# Shaping a minibinder against a nucleotidyl transferase domain protein

The target is a polymerase nucleotidyl transferase domain-containing protein from Actinomycetes, and the sequence used here may be just one domain of it. The binding site spans a helix bearing aromatic and positively charged side chains, the loop leading into it, and a neighboring strand and short helix.

Target sequence: MAQDLALDLDAIARVCERYGVERLRLFGSALSEGFDPARSDVDLLIDYHEGIRRTSRDYFALKDELEEIIGHPVDLVQSRNLRNPYIAHTVFSTARDIYAA

The starting minibinder, 93 residues long: PLSKEEKIEKYKKAIEIAKEILALGEGEREERIKKAREFLKVFSEVQPSDAEAAYDMIMPDLEDGKEDFEMFKENIRDFKDYLERKLEKLEKQ

Structure prediction before any mutation:
């Protein structure tokens, strides 16, 4: 199965709560049949609760903690930064929730 | 895709530009803008998934003249420290 990426959802939820994450979704190559765990970054769509301040230190700390839990490098993409509407539509329609507050 | 050697060179270059930025004073805003743009260009080549976040944390307040100078330096230092960790990890492979 193309879903051989095993995720510790409880650990992910605890980290997301700590950093004020409202929603975290998996998208991109991790959902495909061609996912190569030795070479692939894991693409994550992230949405924060309104009013959460995000410093550069917090950004990298969250990224590091998620990478430790997931066991792969992660790419964090904020939903508001998907500016091409055709790409955004594809991403939003195929992404799968792994955390929602 | 960049080779390992190309990544190492670009990490080192981005770290050097960050050091140059940190040596600039509060009154050197135009030079900080110039160097921050150079930094982000190289940073985006080795950390493309982080490029928009880095730009958003560094450039809007700097370009508007609204930056808190000490927070700006702290952000640049955080990016430099992150790149140093990535470089060290890559060199051990």
């Amino acid at each position: 199965m193309a879903q051989d990426l095993a995720l510790d959802l409880d650990a992910i939820a605890r980290v997301c709560e700590r950093y004020g994450v409202e929603r975290l979704r998996l998208f991109g190559s991790a959902l495909s049949e061609g996912f190569d765990p030795a070479r692939s970054d894991v693409d994550l769509l992230i949405d924060y609760h309104e009013g959460i301040r995000r410093t550069s230190r917090d950004y990298f700390a969250l990224k590091d903690e998620l990478e430790e839990i997931i066991g792969h490098p992660v790419d964090l993409v904020q939903s508001r930064n998907l500016r091409n509407p055709y790409i955004a539509h594809t991403v939003f329609s195929t992404a799968r929730d792994i955390y929602a507050a | 895709p960049l080779s390992k050697e190309e990544k190492i060179e670009k990490y080192k270059k981005a770290i050097e530009i960050a050091k140059e930025i940190l040596a600039l004073g509060e009154g050197e805003r135009e030079e900080r803008i110039k160097k921050a743009r150079e930094f982000l260009k190289v940073f985006s080549e080795v950390q493309p998934s982080d490029a928009e976040a880095a730009y958003d944390m560094i450039m809007p307040d700097l370009e508007d003249g609204k930056e808190d100078f000490e927070m700006f330096k702290e952000n640049i230092r955080d990016f430099k420290d992150y790149l140093e960790r990535k470089l060290e990890k890559l060199e051990k492979q």

The binder meets the site with its third and fourth helices, which lie against target Ser56, Tyr59 and Phe60. All structures and shifts in binding described here are predictions, not measurements. Each design changes the binder and is compared with the parent sequence, meaning the best one so far.

## The surface around target Ser56 and Tyr59

The first design makes Phe79Trp in helix 4, where the phenylalanine rests against target Ser56 and Phe60. Computed binding goes up, and the change is kept. Tryptophan retains those contacts, reaches target Tyr59 and hydrogen bonds to target Ser56, so its larger ring and NH group probably both suit this spot. Elsewhere, binder Asp56 gains a hydrogen bond to target Gln78, while some packing is lost.

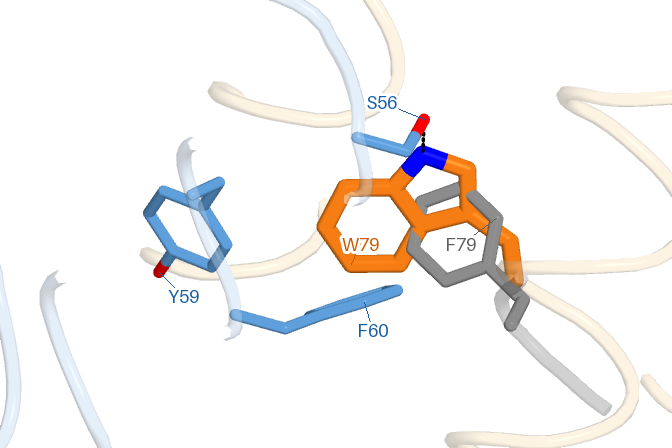
Phe79Trp beside target Ser56, Tyr59 and Phe60, with the old side chain gray, the new one orange and target residues blue. The close-ups each come from a single predicted structure, whose polar contacts are dashed; the discussion ignores those that don't recur across predictions.

Met57Leu, in helix 3, replaces a methionine lying across target Thr55, Ser56 and Tyr59. This is expected to enhance affinity, and it joins the parent sequence. Leucine touches target Arg54, Thr55 and Ser56. Being less flexible than methionine, it may give up less freedom in settling against the loop.

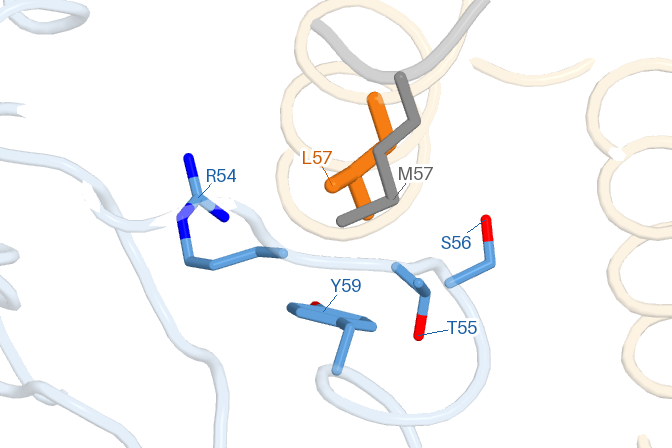
Met57Leu with target Arg54, Thr55, Ser56 and Tyr59.

Next, Trp79Phe exchanges the ring that contacts target Ser56, Tyr59 and Phe60 for the original one. The design is predicted to bind much more weakly, so tryptophan stays. Phenylalanine loses the hydrogen bond and the reach to target Tyr59, and a salt bridge between binder Asp50 and target Lys63 apparently cannot compensate.

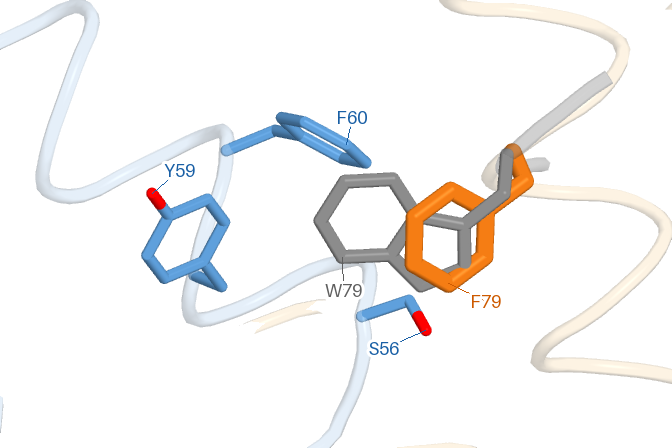
Trp79Phe with target Ser56, Tyr59 and Phe60.

## The polar start of helix 3

Asp50Arg reverses the charge of a side chain that hydrogen bonds to target Tyr59. Computed binding goes down sharply, and the change is dropped. The binder cannot be placed reliably, leaving no contacts to interpret. Plausibly, a long, positive side chain is a poor substitute for a short hydrogen bond acceptor.

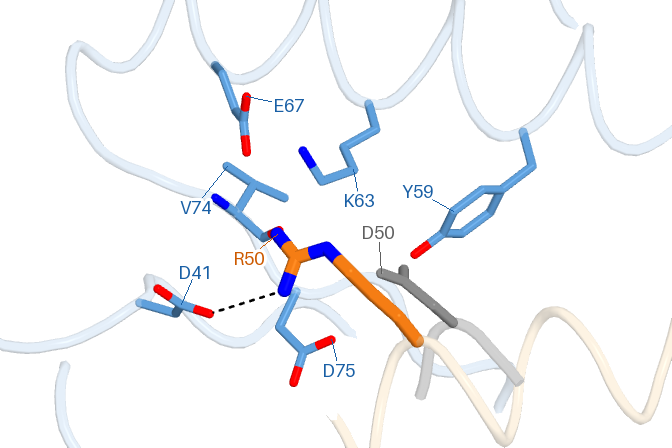
Asp50Arg amid target residues including Tyr59, Lys63, Glu67 and Asp75.

Glu52Thr + Tyr82Gln alters a glutamate that grazes target Asn81 and Arg83, and a helix 4 tyrosine that leans on target Phe60. The pair is expected to reduce affinity greatly and is set aside. Threonine touches target Asn81 and glutamine still meets target Phe60, but binder Ser49 loses its hydrogen bond to target Asp75. Removing the aromatic ring may be costly, though neither change is tested alone.

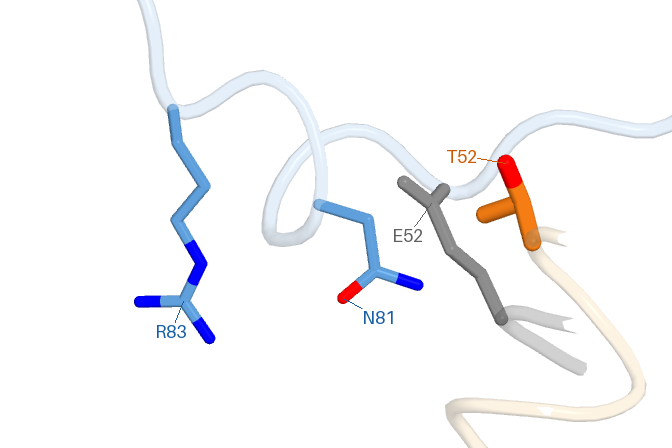
Glu52Thr with target Asn81 and Arg83.

## Helix 4 along target Ser56, Arg57 and Phe60

In Asn75Gln + Arg77Glu + Asp78Leu, the outgoing asparagine hydrogen bonds to target Ser56, and the arginine has no lasting target contact. The aspartate touches target Phe60 and forms a salt bridge with target Arg57. This design is predicted to bind more tightly and becomes the parent sequence.

Binder Gln75 keeps the hydrogen bond and adds packing against target Ser56, while binder Glu77 stays off the interface. Binder Leu78 covers target Ser56, Arg57 and Phe60. Closer packing could explain the gain, but the credit cannot be divided. Binder Asp50 also now sits near the similarly charged target Asp75.

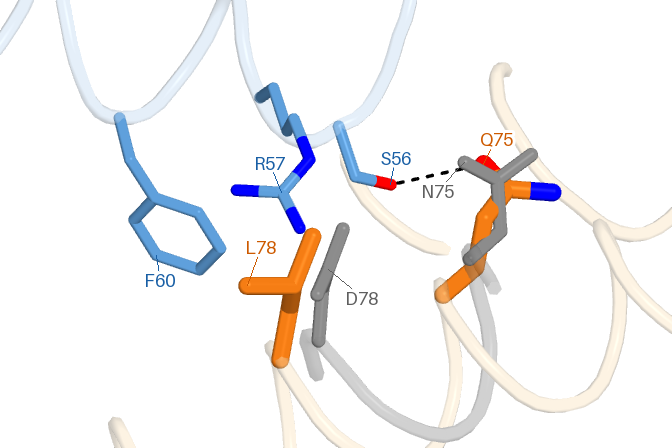
Asp78Leu and Asn75Gln with target Ser56, Arg57 and Phe60.

Asp50Ser + Gln75Met + Tyr82Phe replaces the respective hydrogen bond partners of target Tyr59 and Ser56, plus the ring against target Phe60 and Lys63. Computed binding goes down, and the parent sequence stands. Serine only brushes the target, methionine touches target Ser56 without bonding to it, and phenylalanine keeps only target Phe60. The missing hydrogen bonds are a likely cause.

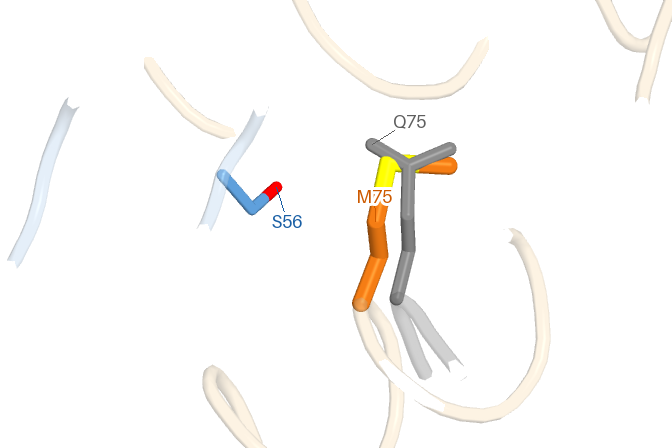
Gln75Met with target Ser56.

Asp50Ala + Glu74Tyr + Leu78Phe involves the aspartate bonded to target Tyr59, a glutamate paired with target Arg57, and the leucine over target Ser56, Arg57 and Phe60. Predicted binding is far weaker, and none is kept. No dependable bound arrangement emerges, so lost polar contacts and crowding by the new rings are only possibilities.

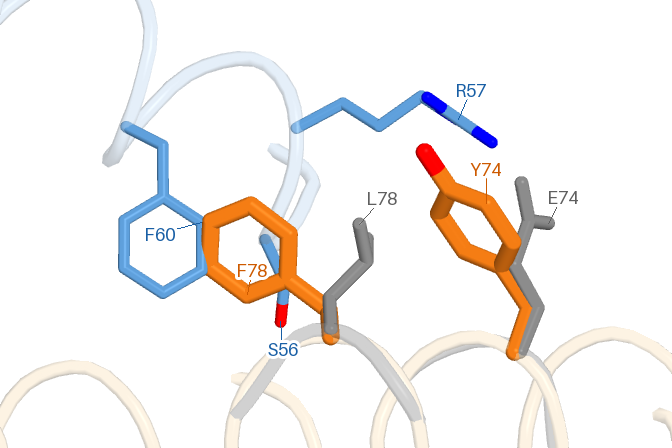
Leu78Phe and Glu74Tyr, laid onto the earlier design's pose, with target Ser56, Arg57 and Phe60.

Glu52Gln + Trp79Phe changes the glutamate against target Asn81 and the tryptophan spanning target Ser56, Tyr59 and Phe60. The combination is expected to reduce affinity substantially and is discarded. The binder's position is again uncertain. The earlier loss with Trp79Phe alone makes the smaller ring the main suspect.

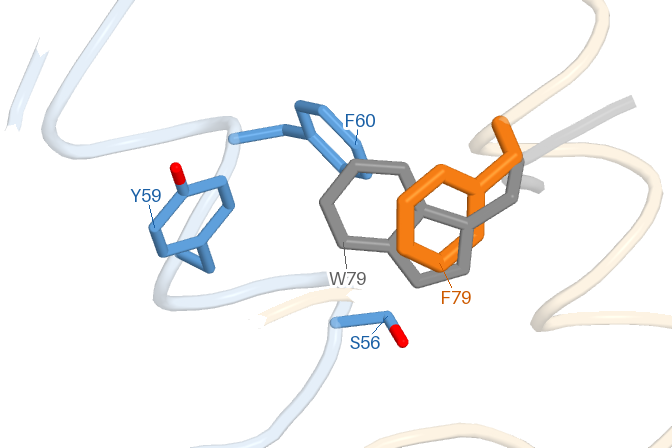
Trp79Phe near target Ser56, Tyr59 and Phe60.

## The borders of the interface

Ala36Leu + Ser49Ala + Met71Leu spreads across helices 2, 3 and 4. The alanine and methionine make no consistent target contact, and the serine skims target Tyr59, Asp75, Leu76 and Val77. Computed binding goes up, and all three carry forward. Binder Leu71 now meets target Thr55, binder Ala49 skims the same surface as before, and binder Leu36 remains off the interface. The added packing may help, as may steadier helices, but no change is isolated.

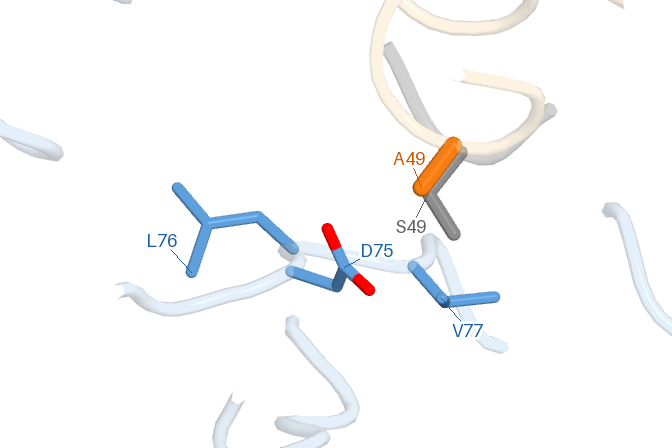
Ser49Ala with target Asp75, Leu76 and Val77.

Leu78Asp returns aspartate to where leucine covers target Ser56, Arg57 and Phe60. Predicted affinity is about the same, and leucine stays. The aspartate gives up that packing but restores the salt bridge to target Arg57, apparently an even trade. This cautions against crediting Asp78Leu alone for the earlier gain.

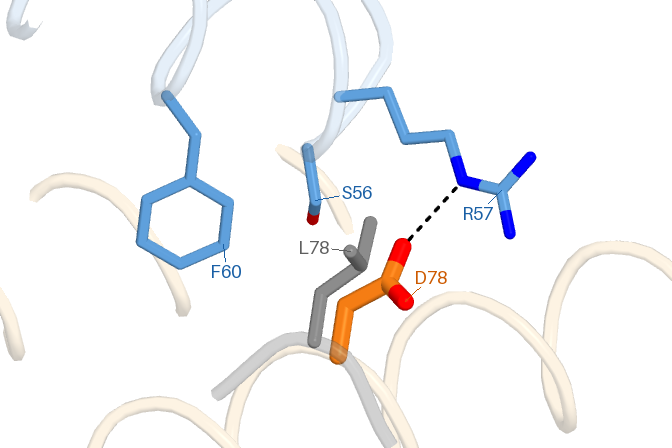
Leu78Asp with target Ser56, Arg57 and Phe60.

## Across the target's aromatic patch and adjoining loop

Tyr82Phe removes the hydroxyl from the ring against target Phe60 and Lys63. Computed binding holds roughly level, and tyrosine is retained. Phenylalanine touches the same residues, suggesting that the hydroxyl contributes little.

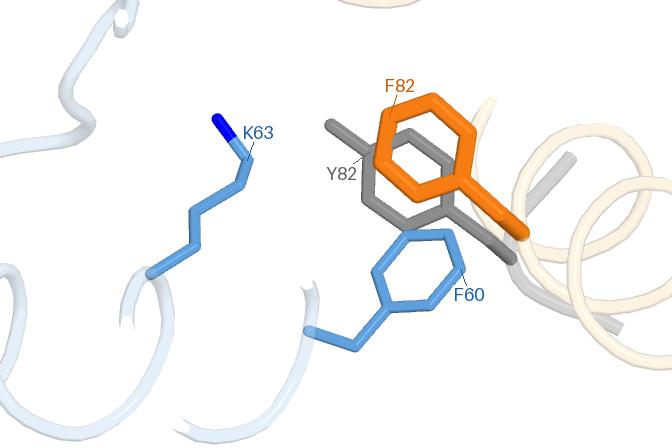
Tyr82Phe with target Phe60 and Lys63.

Trp79Phe is now tried on the current parent sequence, where tryptophan still bonds to target Ser56 and contacts target Tyr59 and Phe60. The design is predicted to bind about equally well, leaving tryptophan in place. Phenylalanine lacks the hydrogen bond, but this time it reaches target Tyr59. That reach may matter more than the bond, and the surrounding sequence seems to decide whether the smaller ring achieves it.

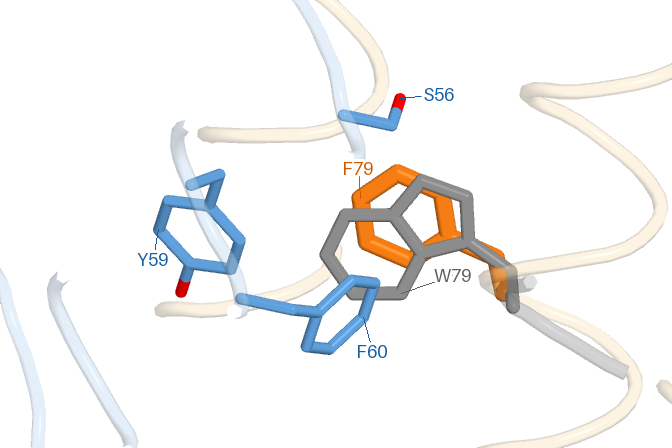
Trp79Phe against target Ser56, Tyr59 and Phe60.

Leu57Gln + Leu78Ile replaces one leucine lying along target Arg54, Thr55, Ser56 and Tyr59, and another over target Ser56, Arg57 and Phe60. This is expected to reduce affinity, so both leucines remain. The new residues keep those partners, and glutamine even adds a hydrogen bond to target Ser56, though binder Tyr82 loses touch with target Lys63. The contacts explain little. Partly burying a polar amide could be costly, as could isoleucine's poorer fit in a helix.

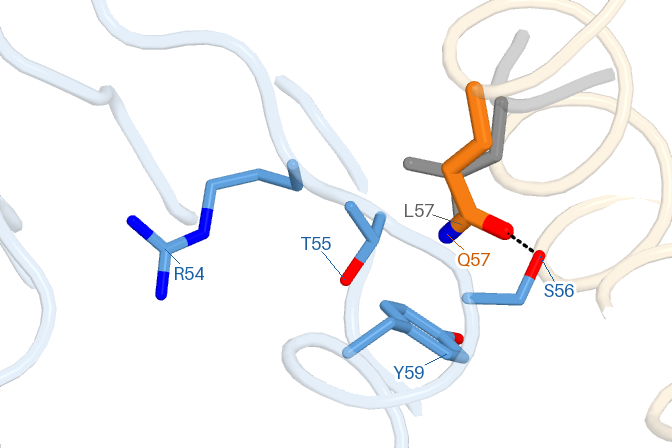
Leu57Gln with target Arg54, Thr55, Ser56 and Tyr59.

Tyr82Trp enlarges the ring that rests on target Phe60 and Lys63. Computed binding scarcely moves, and the change is not adopted. Tryptophan contacts only target Phe60, so its extra area seems to find no use.

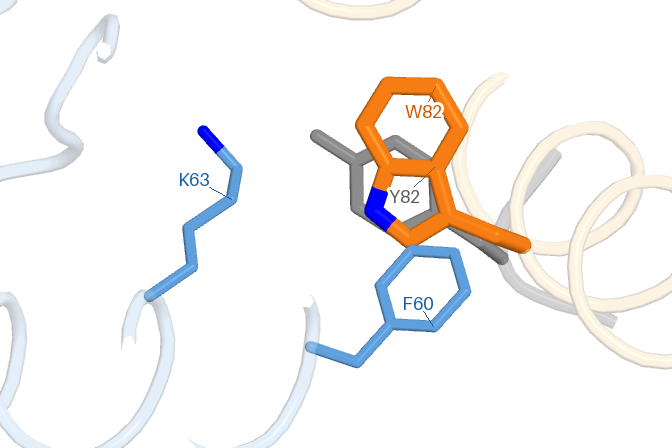
Tyr82Trp with target Phe60 and Lys63.

Asp50Pro + Asp61Asn + Leu71Met alters, in order, the hydrogen bond partner of target Tyr59, the salt bridge partner of target Arg53 and the leucine against target Thr55. The design is predicted to bind far more weakly and goes no further. Each of those interactions disappears, with proline only grazing target Tyr59 and Asp75. Any of the losses could contribute, and proline may also constrain the start of helix 3.

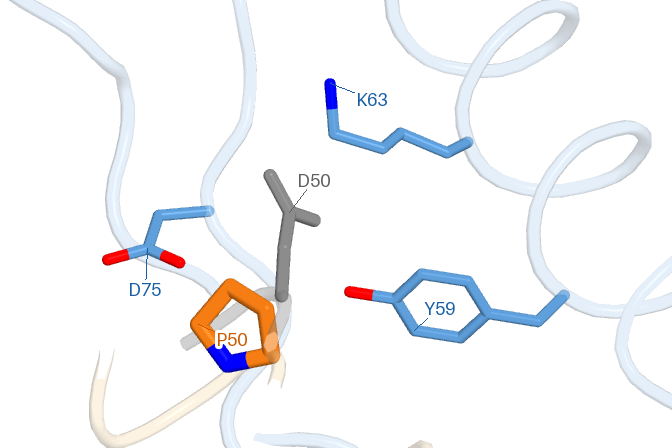
Asp50Pro with target Tyr59, Lys63 and Asp75.

Trp79Phe + Tyr82Phe changes both rings beside target Phe60, the first also touching target Ser56 and Tyr59, the second target Lys63. Expected affinity is essentially unchanged, and the parent sequence stays. The phenylalanines preserve the packing without the hydrogen bond, again suggesting that aromatic coverage is what counts here.

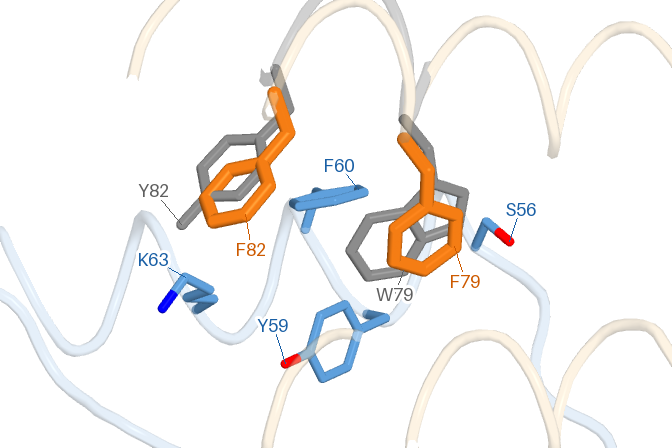
Trp79Phe and Tyr82Phe with target Ser56, Tyr59, Phe60 and Lys63.

## The rim at target Asn81 and Arg83

Pro1Ser + Glu52Gln changes a terminal proline with no regular target contact and a glutamate that hydrogen bonds to target Asn81 and pairs with target Arg83. Computed binding goes up, and both changes are kept. Serine stays off the target, while glutamine rests against target Asn81 without either polar interaction. The contacts do not account for this gain.

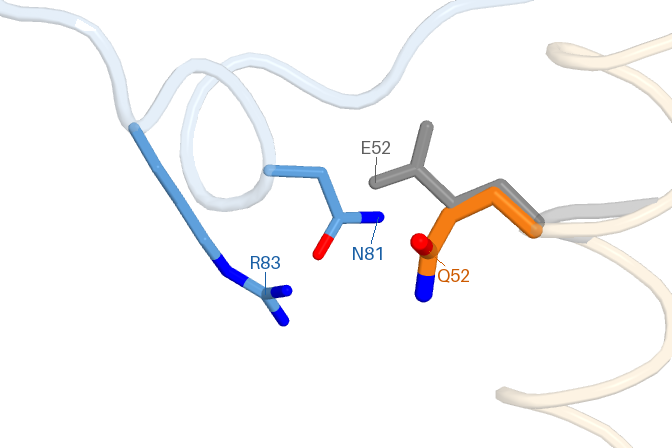
Glu52Gln with target Asn81 and Arg83.

## The whole interface

That design is the best overall. It has a confidently modelled interface and is predicted to bind far more tightly than the starting minibinder. It carries Pro1Ser + Ala36Leu + Ser49Ala + Glu52Gln + Met57Leu + Met71Leu + Asn75Gln + Arg77Glu + Asp78Leu + Phe79Trp.

Final sequence: SLSKEEKIEKYKKAIEIAKEILALGEGEREERIKKLREFLKVFSEVQPADAQAAYDLIMPDLEDGKEDFELFKEQIELWKDYLERKLEKLEKQ

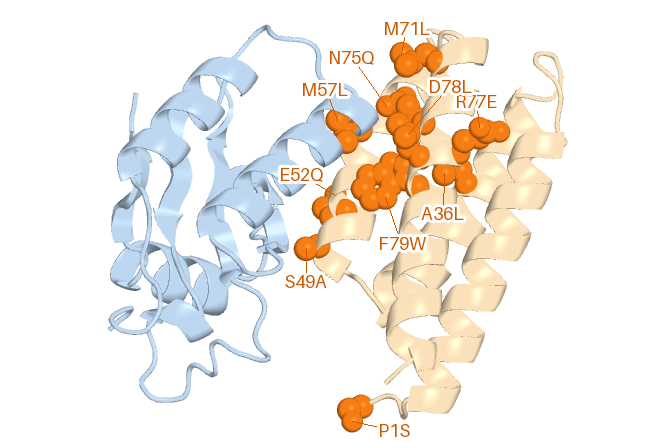
The final complex, with the target pale blue, the binder pale orange and side chains that differ from the start as orange spheres.

The predictions favor a binder that covers target Ser56, Tyr59 and Phe60 with aromatic and aliphatic side chains. Tryptophan is the dependable choice at binder position 79, since phenylalanine matches it only in a later background. At binder position 82, tyrosine, phenylalanine and tryptophan serve about equally. Leucine is favored at binder position 57, against the target's loop, and also appears at 71 in the best design. Binder position 78 accepts either leucine for packing or aspartate for a salt bridge.

Around that center, the favored design keeps polar partners: binder Asp50 for target Tyr59, binder Gln75 for target Ser56, binder Asp56 for target Gln78 and Asn81, and binder Asp61 and Glu74 for target Arg53 and Arg57. The clearest thing to avoid is replacing binder Asp50, as every design that does so lowers computed binding, although only arginine is tried alone. With less certainty, because each comes paired with another change, the predictions also disfavor glutamine at binder positions 57 and 82, where leucine and an aromatic ring appear better suited.